Mutating a nanobody against CyaY

The target is the bacterial iron-sulfur cluster assembly protein CyaY: MNDNEFNELADATLTQIETALERSGADLDFAMVSDSVLEIEFADRSKIIVNRHDAAKEIWVAARSGGFHYRWDGSCWQDTRSEEELMAALSRLISEQAREPVLLS

The starting binder is this nanobody, numbered sequentially rather than by an antibody scheme: ELQLVESGGGLVQAGGSLTVSCAASGDIGRILEMGWSRQAPGKERELVAEIFINGAINYADTVKGRFTISRDNAKNTLYLQMNSLKPEDTAMYYCAAYVLRGTRTKDHWGQGTQVTVSG

Every structure and effect described here is a computed prediction, not a measurement.

The first step is T105V in the binder's CDR3, and the predicted interface is plausibly as stable as before. Threonine only grazes target S36 and V37, and valine adds equally faint contact with R52 and H53. Binder T103 gains contacts with target D35 and S36, but binder Y98 and D107 lose their hydrogen bonds to the target's R52 backbone and H53, respectively. These changes may cancel out, and the starting design stays.

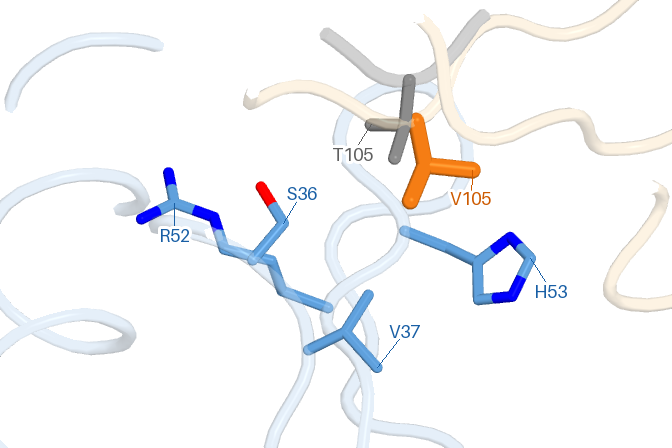
T105V beside target S36, V37, R52 and H53, with the old side chain gray, the new one orange and the target's residues blue. Here and below, any dashes link polar atoms that lie close in one sampled model; the text goes by what most predictions agree on, which may be fewer bonds.

With A56L in CDR2, the modelled grip on the target loosens. Alanine sits against target G66, where the lack of a side chain lets a small group approach the backbone. Leucine may be too bulky there, though the variant has no reliable pose to confirm this. Alanine is kept.

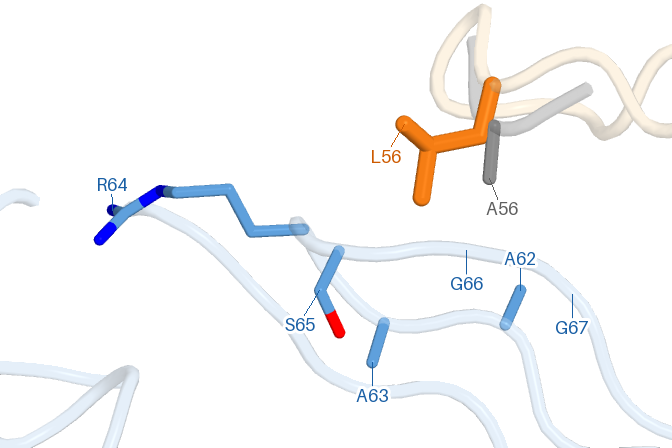
A56L beside the target stretch from A62 to G67.

N58Y, also in CDR2, likely makes a better interface than the best design so far. Asparagine hydrogen bonds to target R81, whereas tyrosine lies against both H69 and R81. An aromatic ring suits the flat faces of histidine and arginine, which may outweigh the lost bond. Binder E50 also shifts its packing from target H69 to W60, while binder L32 and N54 meet target V37 and I49, respectively. N58Y is carried forward.

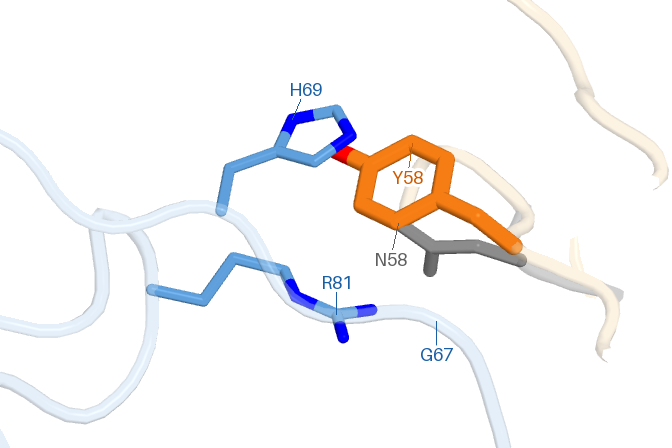
N58Y with target G67, H69 and R81.

Y98F in CDR3 is predicted to leave the binder holding the target more tightly. Tyrosine rests on target H53 and hydrogen bonds to the backbone of R52 and D54. Phenylalanine keeps only the H53 contact, while binder Y58 gains packing with target G67 and binder L32 leaves target V37. The hydroxyl's bonds may do little to repay the cost of shedding water. Y98F joins the design.

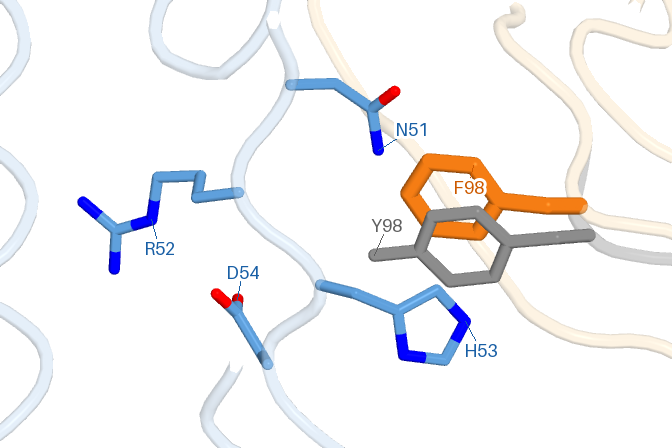
Y98F with target N51, R52, H53 and D54.

Tried on this background, T105V sharply diminishes predicted affinity. Valine again only skims the target, around S36, V37 and R52, so the cause may lie elsewhere. Binder E33 gains a hydrogen bond to target H53 as binder D107 loses its own. In CDR2, Y58 slips off target G67 and the Y59 backbone loses its bond to target R81. The mutation is dropped.

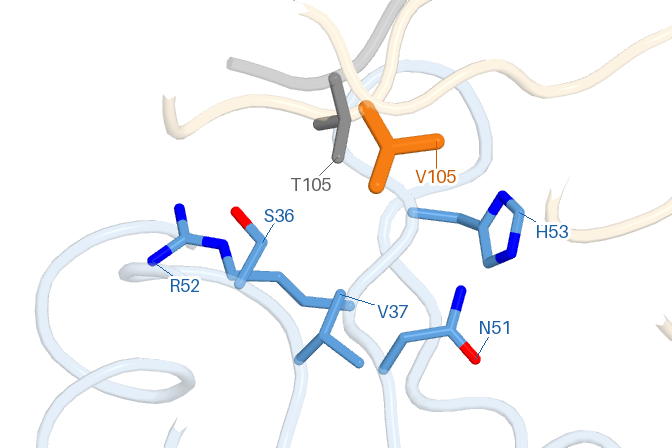
T105V with target S36, V37, N51, R52 and H53.

After A56P, the modelled interface is much less stable. Alanine now nestles against target A62 and G66, and proline touches both plus A63. However, the backbone hydrogen bond between binder I57 and target G67 disappears, as do the contacts of binder Y58 with G67 and binder Y59 with target R81. Proline's ring probably disturbs the close fit of the two backbones, and alanine stays.

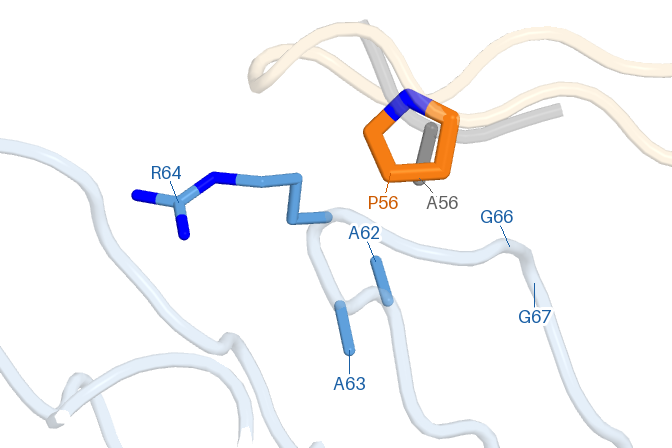
A56P with target A62, A63, R64, G66 and G67.

The predicted grip of the T105L variant loosens greatly. Where threonine brushes target S36 and V37, the longer leucine presses on V37 and N51, and binder F98 gains contact with target W60. This added packing does not explain the result. The mutation is set aside.

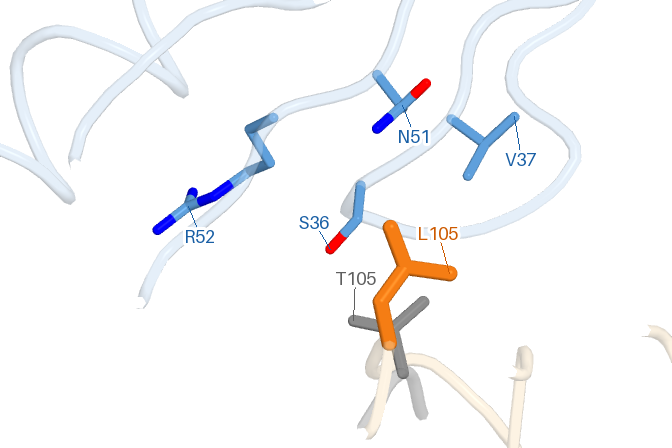
T105L with target S36, V37, N51 and R52.

A56V likely makes a far worse interface than the best design so far. Valine keeps alanine's contacts with target A62 and G66, but binder F52, I57 and Y58 all lose their hold on target G67. The branched side chain may wedge CDR2 away from this strand. A salt bridge gained between binder D61 and target R81 does not rescue the variant, and alanine remains.

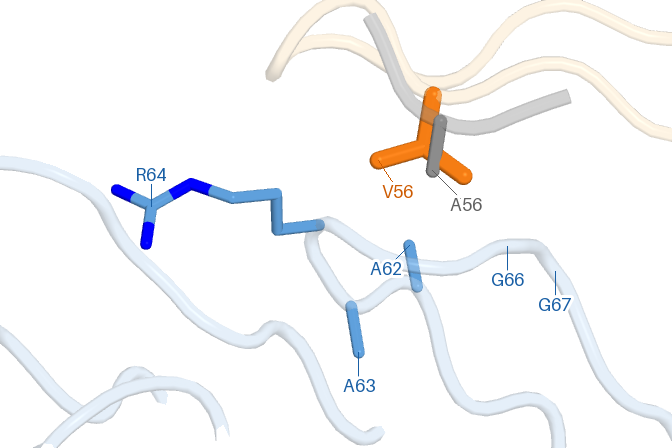
A56V with target A62, A63, R64, G66 and G67.

L100G in CDR3 is expected to leave the nanobody binding much less tightly. Leucine touches target S34 only lightly, and glycine has no lasting contact. Binder L32, D61 and T103 gain contacts, but the salt bridge from binder R30 to target E39 and the bond from binder D107 to target H53 both go. Leucine may help hold the loop in a shape that flexible glycine cannot maintain. It stays in the design.

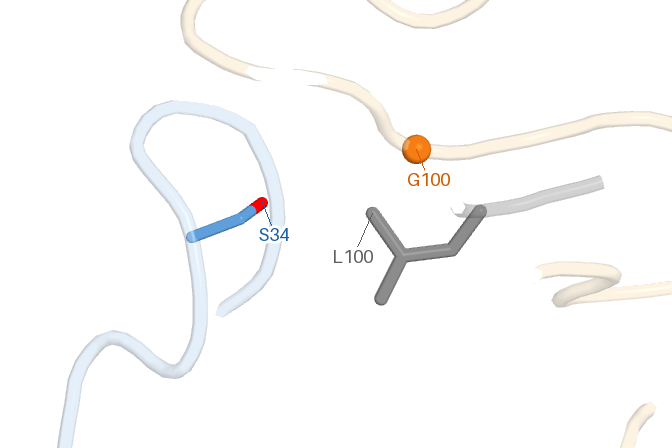
L100G beside target S34.

With E33A in CDR1, predicted affinity improves over the best design so far. Glutamate hydrogen bonds to target N51 and lies against W60. Alanine gives up the bond and hardly reaches W60, but binder F98 now settles on that tryptophan. Removing a charged group may let the two rings meet and spare the cost of burying a carboxylate. E33A is carried forward.

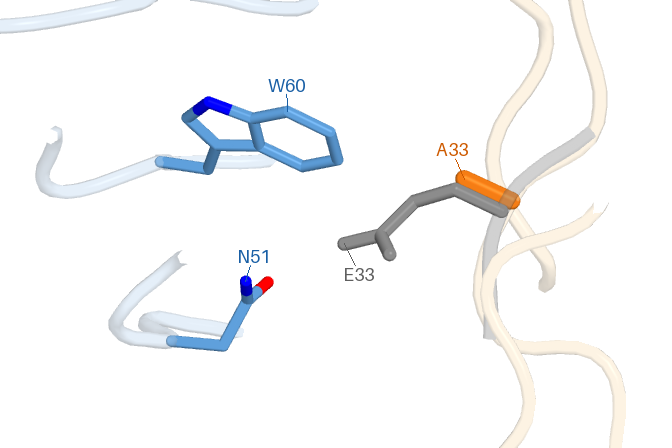
E33A with target N51 and W60.

After the reversal F98Y, the computed interface is plausibly as stable as before. Both rings lie against target H53 and W60. Tyrosine restores a hydrogen bond to the target's R52 backbone, and binder T103 meets target D35, with no clear benefit. As before, the ring seems to be the useful part of this side chain. F98 is kept.

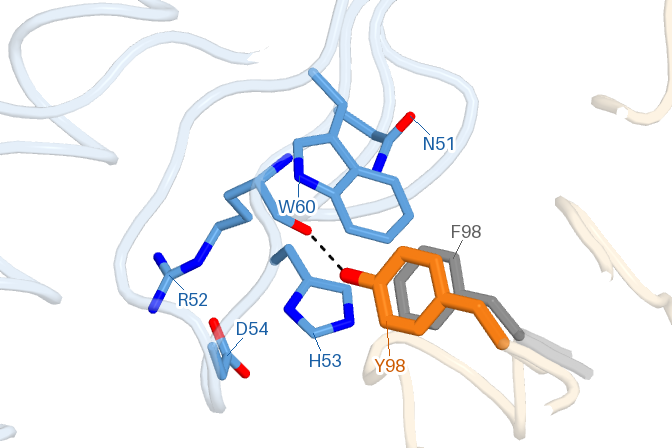
F98Y with target N51, R52, H53, D54 and W60.

With D107W in CDR3, the modelled grip loosens dramatically. Aspartate hydrogen bonds to target H53, and a bulky tryptophan cannot offer the same acceptor oxygens. Either the lost bond or crowding could be responsible, but the variant cannot be placed on the target with confidence. D107 stays.

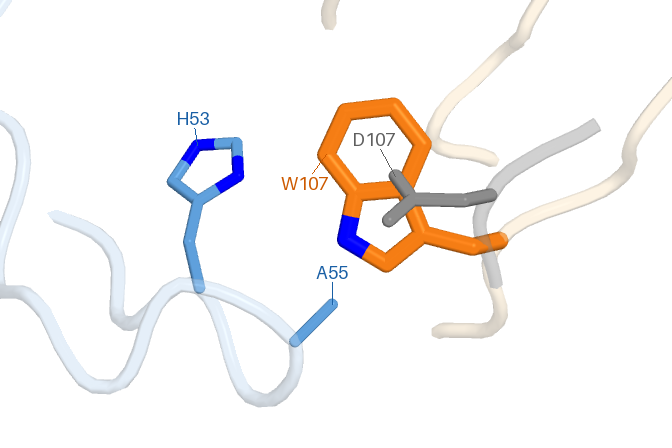
D107W with target H53 and A55.

R30K in CDR1 likely gives an interface on a par with the best design so far. Arginine forms a salt bridge with target E39 but also sits near the positive target K47. Lysine scarcely reaches E39 and is no longer close to K47, so an attraction and a repulsion may vanish together. R30 is retained.

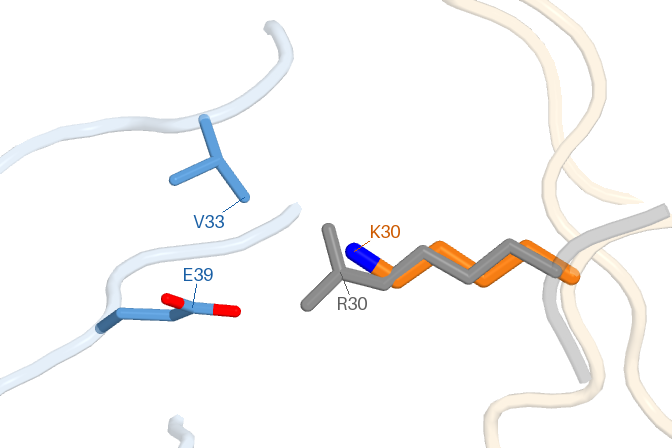
R30K with target V33 and E39.

N54S in CDR2 is predicted to leave the binder attached far less tightly. Asparagine hydrogen bonds to the target backbone at both K47 and A62, and leans on I49. Its amide can donate and accept bonds across a gap that serine is probably too short to span, although the variant's own pose is uncertain. N54 stays.

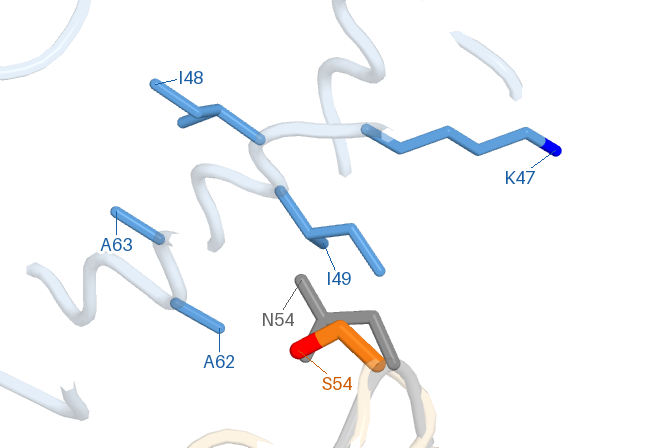
N54S, laid onto the earlier design's pose, with target K47, I48, I49, A62 and A63.

When A56V returns, now alongside E33A, predicted affinity falls steeply. Alanine still fits against target A62 and G66, while the valine variant finds no dependable pose this time. Leucine, proline and valine have all fared worse here, suggesting room for little more than a methyl group. Alanine is kept.

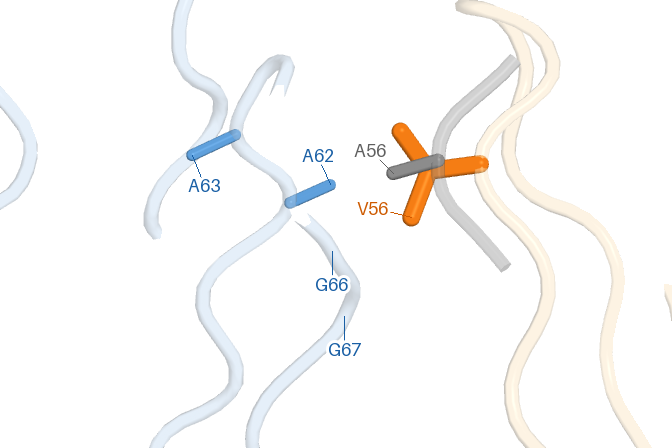
A56V with target A62, A63, G66 and G67.

After T105V on the design carrying E33A, the modelled interface is much more stable. Valine's own contacts remain light, extending from target S36 and V37 to N51, R52 and H53. Binder T103 now rests on target D35 and hydrogen bonds through its backbone to S36, and binder D61 meets target R81. The mutation is carried forward.

Only E33A separates this background from the one where T105V did great harm. In both earlier attempts binder D107 lost its bond to target H53, whereas here that bond survives. Perhaps removing the glutamate lets CDR3 adjust to valine without giving up existing contacts.

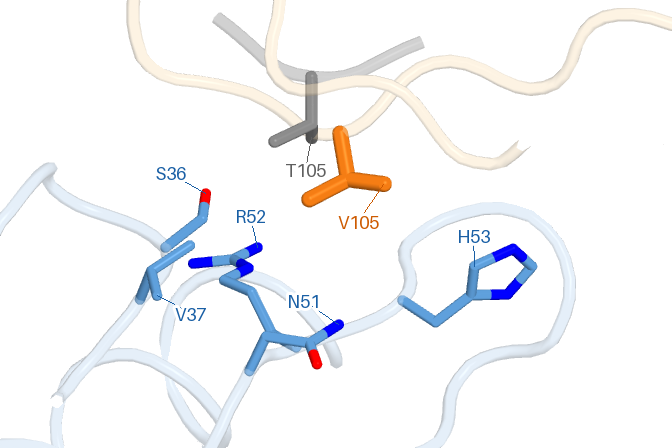
T105V among target S36, V37, N51, R52 and H53.

With T103N in CDR3, the predicted grip neither tightens nor loosens. Asparagine, like threonine, lies against target D35 and bonds to S36 through its backbone. That bond needs no particular side chain, which may explain the tolerance. T103 stays.

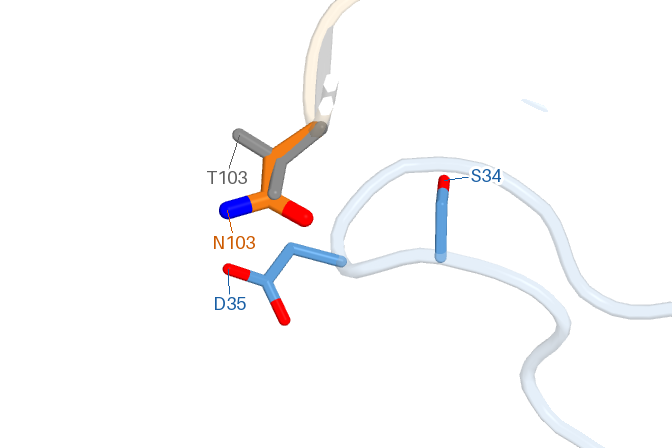
T103N with target S34 and D35.

The best design overall carries E33A, N58Y, Y98F and T105V, and its confidently predicted interface ranks far above that of the start. Its sequence is: ELQLVESGGGLVQAGGSLTVSCAASGDIGRILAMGWSRQAPGKERELVAEIFINGAIYYADTVKGRFTISRDNAKNTLYLQMNSLKPEDTAMYYCAAFVLRGTRVKDHWGQGTQVTVSG

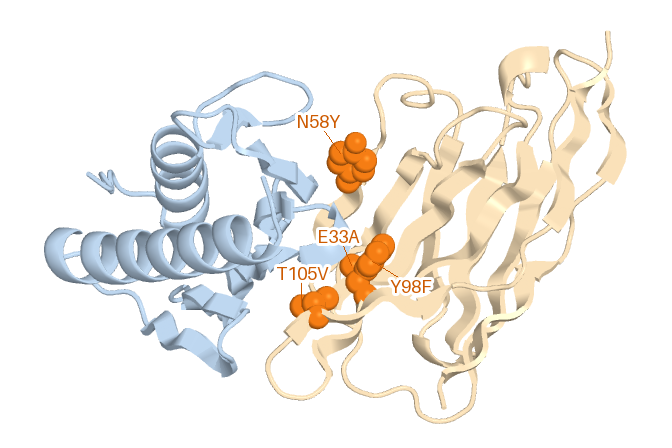
The whole final complex, with the target pale blue, the binder pale orange and the side chains that differ from the start as orange spheres.

Against CyaY, the predictions favor a CDR2 that fits closely along the target backbone. That means a small alanine at binder position 56, an intact backbone bond from binder I57 to target G67, and an asparagine at 54 to bridge target K47 and A62. They also favor aromatic rings on the target's flat side chains: tyrosine at binder position 58 against H69 and R81, and phenylalanine at 98 against H53 and W60, where an added hydroxyl brings no gain. Beside target W60, a small uncharged alanine at binder position 33 is preferred to glutamate.

In CDR3, the predictions favor keeping L100 and the D107 bond to target H53. Valine at 105 helps only in the design that already has A33, so a mutation can be worth retesting after other positions change. Lysine at binder position 30 and asparagine at 103 are tolerated. The changes to avoid are anything larger than alanine at 56, serine at 54, glycine at 100, tryptophan at 107 and, at least while E33 remains, leucine at 105.